# A nanobody against methylated-DNA--protein-cysteine methyltransferase

The target was methylated-DNA--protein-cysteine methyltransferase from Selenomonas.

Target sequence: MIAYAFYESPFGLLKIGVANGKVILIGMVPKADTVSQPTPLSAEVYRQLQEYFAGQRTVFTIPYAFQGTSFQQAVWAQIAKIPYGRTVTYKDIAQAIGKPRAFQATGRAVGANPLTILIPCHRVVGSNGEMTGYAYGLEMKKTLLDLESTSSITCHNTLSHR

Starting nanobody, numbered sequentially rather than by an antibody scheme: QVQLVESGGGLVQAGGSLRLSCAASGFTSSASIYAWFRRAPGKEREFVAAIYTRRGITFYTDSVKGRFTISRDHAKNTVSLQMNSLRPEDTAVYYCATRDSGDGYRYWGQGTRVTVSA

Predicted structure:
């Protein structure tokens, strides 16, 4: 049995699904499509997301489970490893899962991410850093990347002395 | 060197309004977020509101939604917090803060006191 809860966010309404003590869905929806049944876990997910949106959290400590094909789960597991403030390319993901020529399927799996933000698919970009797609629109993707970006002052001091 | 200076605090009756202002100086364009925090007597500092600098998206703690509005005047390099329908529980020292990305809020103002009387 899945318990769903709905919460406001800077990008609209969040839907959080919990089953068997694990988060199985985090997504944006236009409206609540069922009765809200908050649980201690869905409330904790929302609390950590509030800290993330406020710029106070860079790492999540949430138990989750993937529901998808083994190919999708391999892709999502690689996305889960991308650190806050970093990006990788779709090519990097395809290479990391041992299927370097599966770029169309990799892109579709990235877009099918069931756990937005927690599994940070917004950190996957095209070659040359292109913003090529995001399940919830490019404006949200750009905003999340801007929130996570590294200071130019710190980078200047490190890079300019090399 | 970044400096943040708050102003606009004071004494106000419940149901009233105040506008806080935060002047930022010595700052590069690399700041990703400006925020207001507050510390009530005997309590930990808590998040109030934030504005993302590049896209102007705002985020509020639940207890102030619909009553407070954060805004930024890029030309004056100021961040404001319009506080309406004030309640005694909004009594606190309010701090302006910013981060330049990375870990946490690094730059803080000295704070401005807001007292809301019943």
């Amino acid at each position: 049995m899945i318990a769903y809860a709905f919460y406001e966010s800077p990008f609209g309404l969040l839907k959080i699904g919990v089953a068997n003590g694990k988060v199985i869905l985090i997504g944006m929806v236009p409206k609540a499509d069922t009765v809200s049944q908050p649980t201690p876990l869905s409330a904790e997910v929302y609390r950590q997301l509030q800290e993330y949106f406020a710029g106070q959290r860079t790492v999540f400590t949430i138990p989750y489970a993937f529901q998808g094909t083994s190919f999708q789960q391999a892709v999502w597991a690689q996305i889960a490893k991308i650190p806050y403030g970093r990006t990788v390319t779709y090519k990097d993901i395809a290479q990391a899962i041992g299927k370097p020529r599966a770029f169309q399927a990799t892109g579709r799996a990235v877009g099918a991410n069931p756990l937005t933000i927690l599994i940070p698919c917004h950190r996957v970009v095209g070659s040359n850093g292109e913003m090529t797609g995001y399940a919830y629109g490019l404006e949200m993707k750009k905003t999340l990347l801007d929130l996570e970006s590294t200071s130019s002052i710190t980078c200047h001091n490190t890079l300019s002395h090399r | 060197q970044v400096q943040l200076v708050e102003s606009g605090g004071g004494l106000v009756q419940a149901g009233g309004s105040l506008r806080l202002s935060c002047a930022a100086s010595g700052f590069t364009s690399s700041a990703s977020i400006y925020a207001w925090f507050r510390r009530a007597p005997g309590k930990e500092r808590e998040f109030v509101a934030a504005i993302y600098t590049r896209r102007g998206i705002t985020f509020y703690t639940d207890s102030v939604k619909g009553r407070f509005t954060i805004s930024r005047d890029h030309a004056k390099n100021t961040v404001s917090l319009q506080m309406n329908s004030l309640r005694p529980e909004d009594t606190a020292v309010y701090y302006c803060a910013t981060r330049d990305s990375g870990d946490g809020y690094r730059y803080w103002g000295q704070g401005t006191r807001v007292t809301v009387s019943a």

Every structure and every effect on binding described here came from computational prediction, and none was measured.

1. The first mutant, I33L in CDR1, ranked far worse than the starting design, which remained the parent. The isoleucine had grazed target F53, A54, G55 and L147, and leucine kept all but F53. The pose shifted, however, and binder R55 lost its salt bridge to target D146 and its packing on K142 and T143. The cost probably lay in that wider displacement.

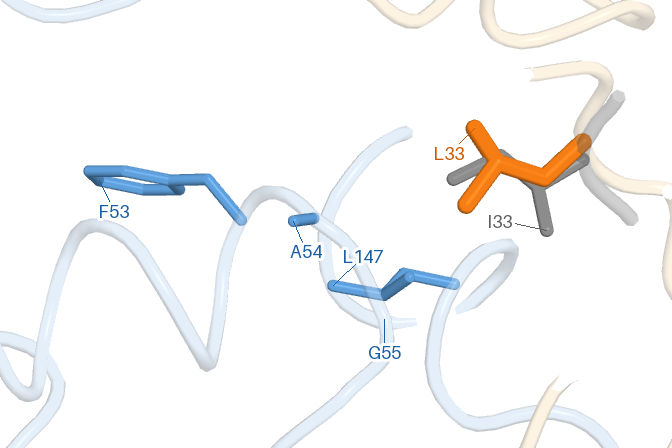
I33L beside target F53, A54, G55 and L147, with the old side chain gray, the new one orange and target residues blue. The close-ups each come from a single predicted structure, whose polar contacts are dashed; only those that persist from model to model count as bonds in the text.

2. Combining S30L, T58H and D100Y was computed to be unfavorable. In CDR3, D100 had shared a backbone-to-backbone hydrogen bond with target S151, whereas tyrosine only brushed T150. Binder position 30 lost its faint contact with target S151 and S152, while position 58 stayed near target P10. A new hydrogen bond from binder D62 to target Q50 apparently did not compensate.

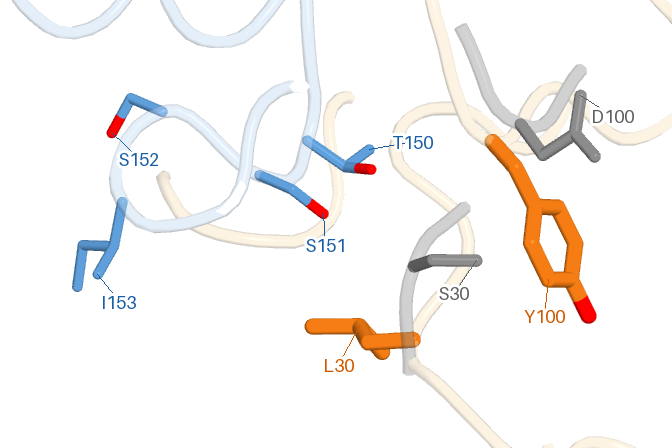
D100Y and S30L with target T150, S151, S152 and I153.

3. Y52P with F59S, both in CDR2, brought a large predicted loss. In the parent, Y52 hydrogen-bonded to the backbone of target F53 and lay against T143 and L147, while binder F59 covered target P10, Q50, F53 and A54. The mutant could not be placed reliably, plausibly because neither proline nor serine could replace an aromatic ring there.

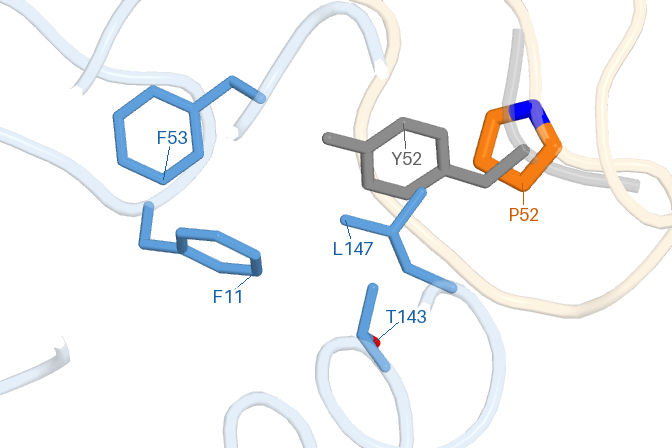
Y52P, laid onto the parent's pose, with target F11, F53, T143 and L147.

4. The mutant carrying T28M, I33Y and R99V ranked far worse. Binder T28 had rested on target I153, and binder R99 had hydrogen-bonded to target Y84 and the G55 backbone. A valine side chain cannot make such bonds, and tyrosine may have crowded position 33, but without a dependable pose the blame could not be assigned.

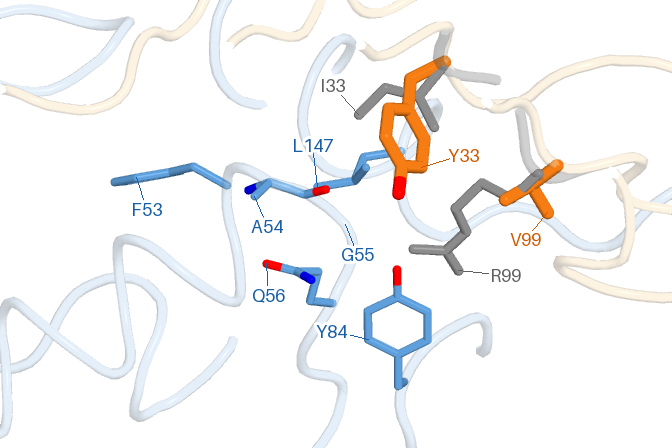
R99V and I33Y, superimposed on the parent's pose, near target F53 to Q56, Y84 and L147.

5. With S29E, I33L and R99K, the modelled interface improved, and this mutant became the parent. E29 made no lasting contact, and L33 kept the light contacts of isoleucine. K99 still lay against target G55 but lacked the arginine's hydrogen bonds, while binder I57 gained packing on target P10. These contacts did not readily explain the gain. Since I33L alone had been damaging, its effect evidently depended on the accompanying mutations.

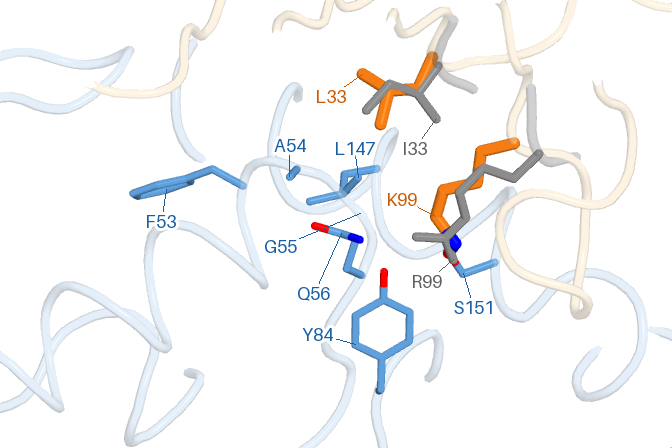
R99K and I33L among target residues including F53, G55, Y84 and L147.

6. L33M, F59S and G102S together were predicted to be severely damaging. M33 settled against target A54 and L147, and binder S102 skimmed target Y84. Serine at 59, however, reduced the ring's packing on target P10, Q50, F53 and A54 to a faint touch on P10 and F53. Losing that broad nonpolar surface was the likeliest cause.

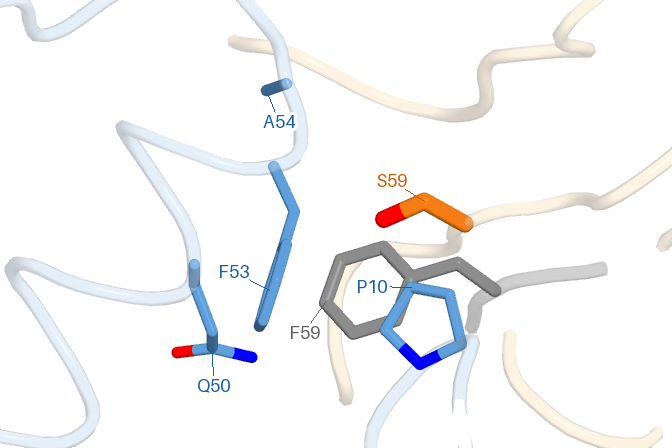
F59S facing target P10, Q50, F53 and A54.

7. Under Y52F and F59L, the modelled interface deteriorated sharply. F52 still rested on target T143 and L147 but had no hydroxyl to bond with the F53 backbone. The smaller L59 retained target P10, F53 and A54 and lost Q50. Both mutations were chemically conservative, yet each removed a specific contact.

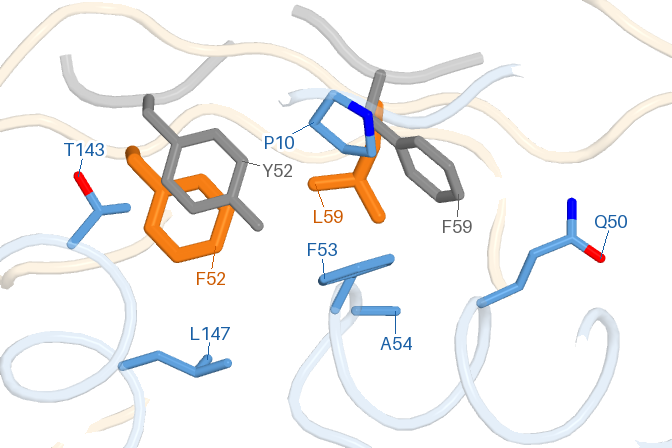
F59L and Y52F with target P10, Q50, F53, A54, T143 and L147.

8. Pairing Y52N with G102Q gave a predicted loss. N52 lost the bond to the target F53 backbone and only grazed T143, D146 and L147, while binder F59 slipped off target Q50 and A54. Q102 gained packing on target Y84 and T150 and a hydrogen bond to the Y84 backbone, which may have offset part of the damage.

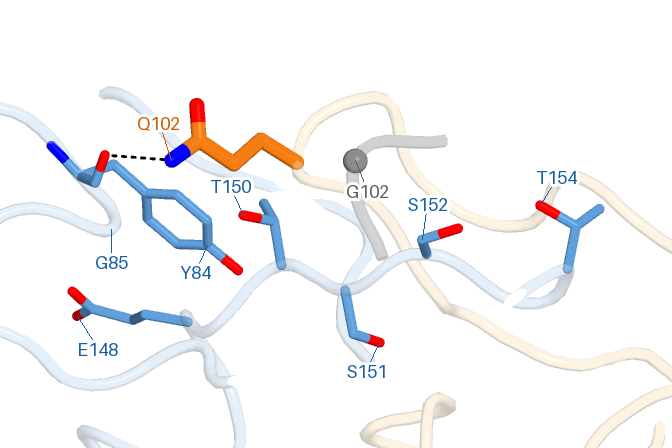
G102Q near target residues including Y84, G85, E148 and T150.

9. S32F with S101T ranked worse than the parent. S32 had lightly touched target D146 and L147, but the much larger phenylalanine found no stable partner. T101 held target T150 more loosely than serine had, and binder I57 lost contact with target F11. Added bulk thus bought no packing at either mutated position.

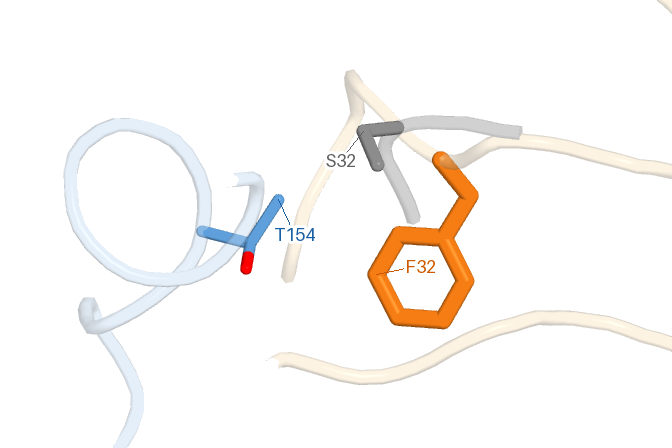
S32F and target T154, with the parent laid onto the mutant's pose.

10. T58L plus K99M was computed to be strongly unfavorable. No trustworthy pose emerged. T58 had only brushed target P10, whereas binder K99 had lain against target G55. Methionine approximates lysine's length without its charged, hydrogen-bonding tip, so that tip may have mattered, although T58L could also have contributed.

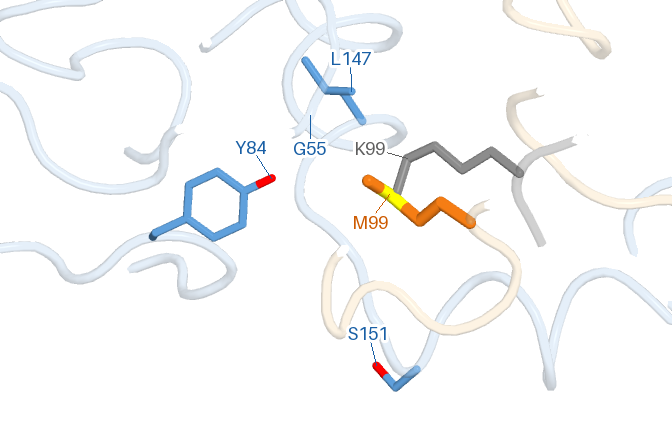
K99M with target G55, Y84, L147 and S151.

11. S30N and I57V produced a predicted gain and were carried forward in the new parent. N30 reached target S151, where serine had made no persistent contact. The shorter V57 kept target T143 but gave up P10 and F11. Either mutation could have been responsible, and the result showed that a design could shed some packing and still rank better.

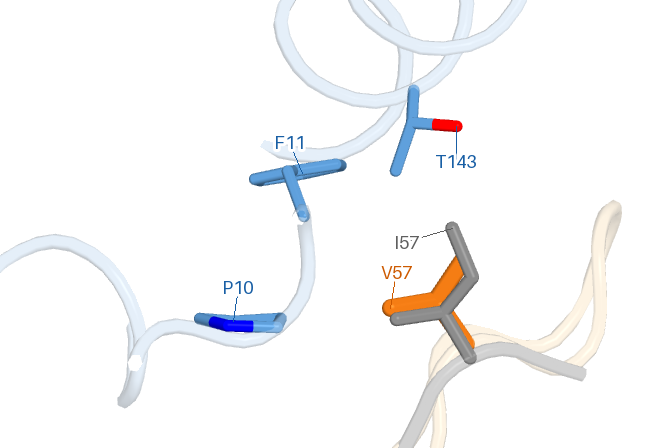
I57V beside target P10, F11 and T143.

12. The single CDR2 mutation R55W ranked far worse. Arginine had formed salt bridges with E139 and D146 on a target helix, despite the like charge of nearby K142. Tryptophan lay against target E139, K142 and T143 but could not pair with the acids, and binder D62 also lost a hydrogen bond to target Y46. Charge pairing seemed to be worth more than the packing gained here and elsewhere.

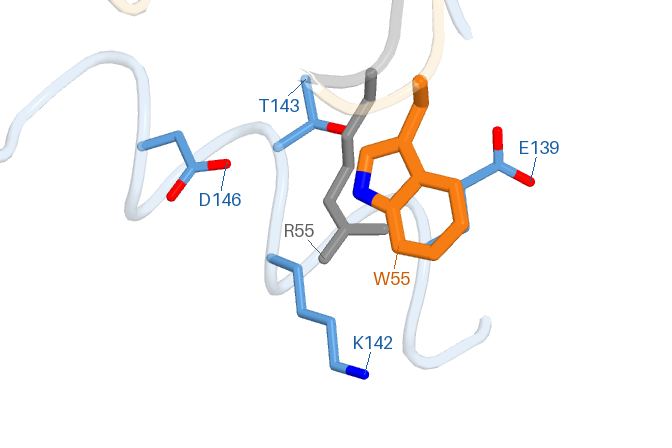
R55W against target E139, K142, T143 and D146.

13. Y52F on its own caused a large predicted loss. The ring stayed against target T143 and L147, and only the hydrogen bond to the F53 backbone disappeared. This isolated the tyrosine hydroxyl as important, and suggested that its removal had also contributed to the outcome of mutant 7.

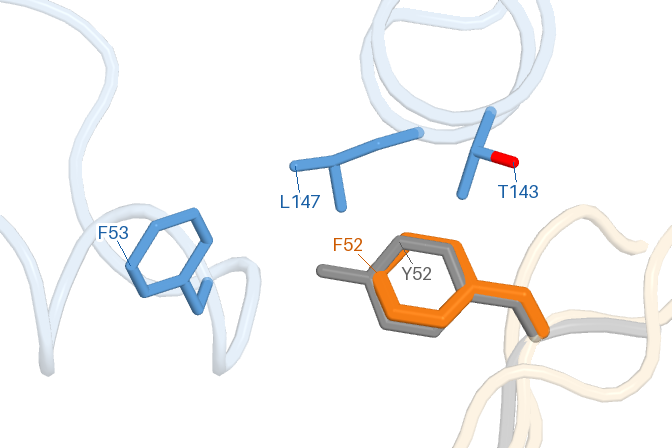
Y52F with target F53, T143 and L147.

14. K99L, G102L and Y105W, all in CDR3, were predicted to be highly damaging. In the parent, K99 hydrogen-bonded to the target backbone at L147, and binder Y105 did so at target A54. Leucine at 99 could not supply such a bond, and tryptophan at 105 offered a different donor geometry. The mutant had no reliable pose, so these explanations remained tentative.

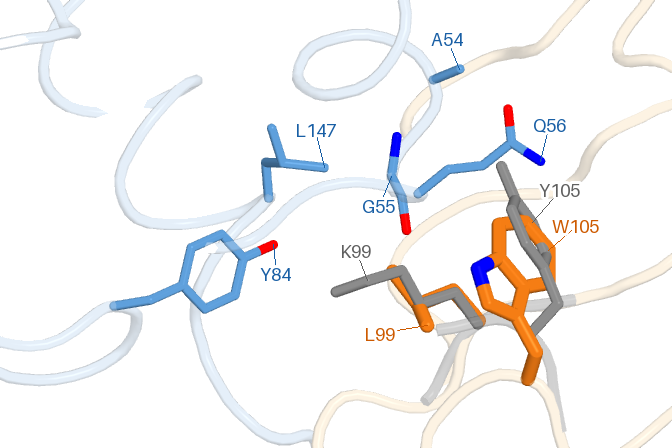
Y105W and K99L, overlaid on the parent's pose, with target A54, G55, Q56, Y84 and L147.

15. N30Q was predicted to be tolerated, ranking about level with the parent, which was kept. The longer glutamine lost the asparagine's packing on target S151, suggesting that this CDR1 contact contributed little.

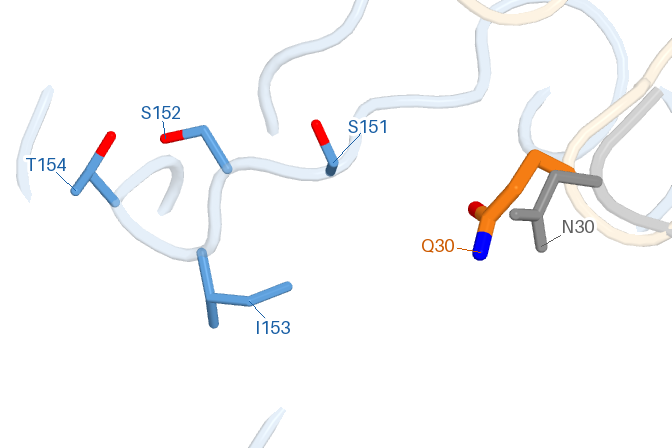
N30Q near target S151, S152, I153 and T154.

16. E29N left the ranking essentially unchanged and was not retained. Neither side chain engaged the target steadily, which probably explained why removing the negative charge made so little difference.

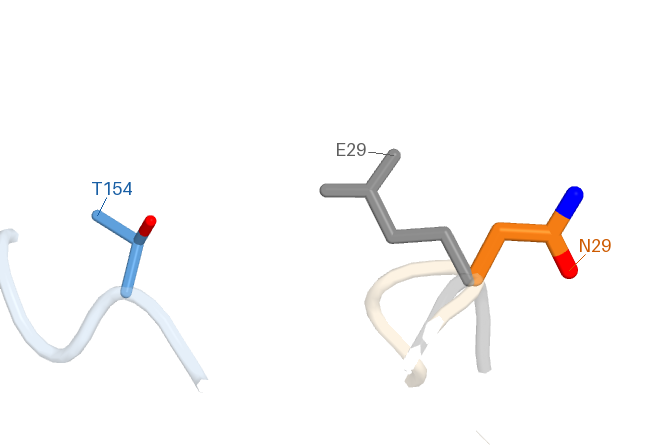
E29N shown with target T154.

17. G102P in CDR3 was computed to be favorable, and the mutant became the parent. Glycine had only skimmed target T58, Y84, E148 and T150, whereas proline packed against Y84, G85 and S149. Binder Y105 also gained packing on target G55, although binder D62 lost its bond to target Y46. Proline's ring probably filled available space and may also have stiffened the loop.

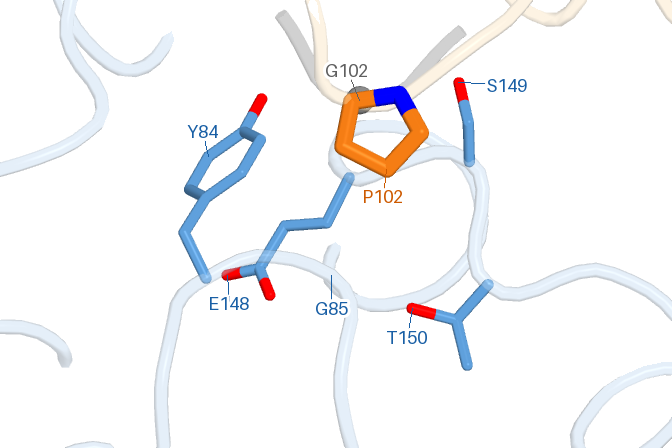
G102P beside target Y84, G85, E148, S149 and T150.

18. V57Y with P102K ranked about the same, so the parent stood. Y57 added target P10 and F11 to the contact with T143. Binder K102 lay on target Y84 and T150 and formed a backbone-to-backbone hydrogen bond with S149. Meanwhile, binder L33 and R54 lost their packing on target L147 and D146, respectively, so gains and losses may have cancelled.

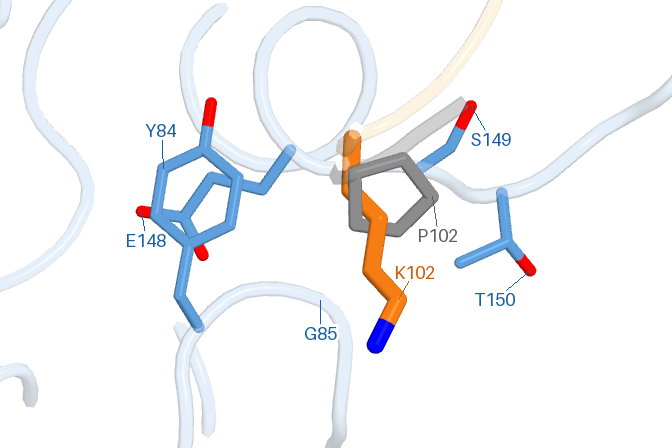
P102K beside target Y84, G85, E148, S149 and T150.

The best design of the series was mutant 17, which carried S29E, S30N, I33L, I57V, R99K and G102P. It ranked far better than the start, and its interface was predicted with confidence.

Final sequence: QVQLVESGGGLVQAGGSLRLSCAASGFTENASLYAWFRRAPGKEREFVAAIYTRRGVTFYTDSVKGRFTISRDHAKNTVSLQMNSLRPEDTAVYYCATKDSPDGYRYWGQGTRVTVSA

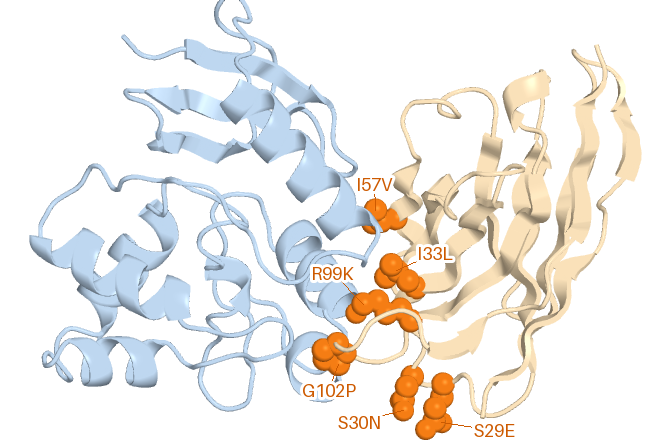
The final complex, with the target pale blue, the binder pale orange and side chains that differ from the start as orange spheres.

Against this target, the predictions favored a binder anchored through CDR2. Position 52 called for tyrosine, with its ring on target T143 and L147 and its hydroxyl bonded to the F53 backbone. Position 55 favored a positively charged arginine between target E139 and D146. Single mutations supported both conclusions. Phenylalanine at 59 appeared to suit the target patch of P10, Q50, F53 and A54, although it was never changed alone.

In CDR3, the predictions favored a long, basic hydrogen-bond donor at 99, where the final lysine reached target Y84, S149 and the L147 backbone. Proline was preferred over glycine at 102, against target Y84, and lysine was tolerated there alongside V57Y. Binder Y105 supplied a bond to the target A54 backbone, while framework residues F37 and F47, never varied, rested on target Q56 and A54.

Binder positions 29, 30 and 57 allowed some variation, whereas position 33 depended on context. The changes to avoid, by these predictions, were removing the hydroxyl at 52 and trading the charge at 55 for aromatic bulk. On the weaker evidence of combined mutations, shrinking F59, placing a nonpolar side chain at 99 and putting a large ring at 32 were also disfavored.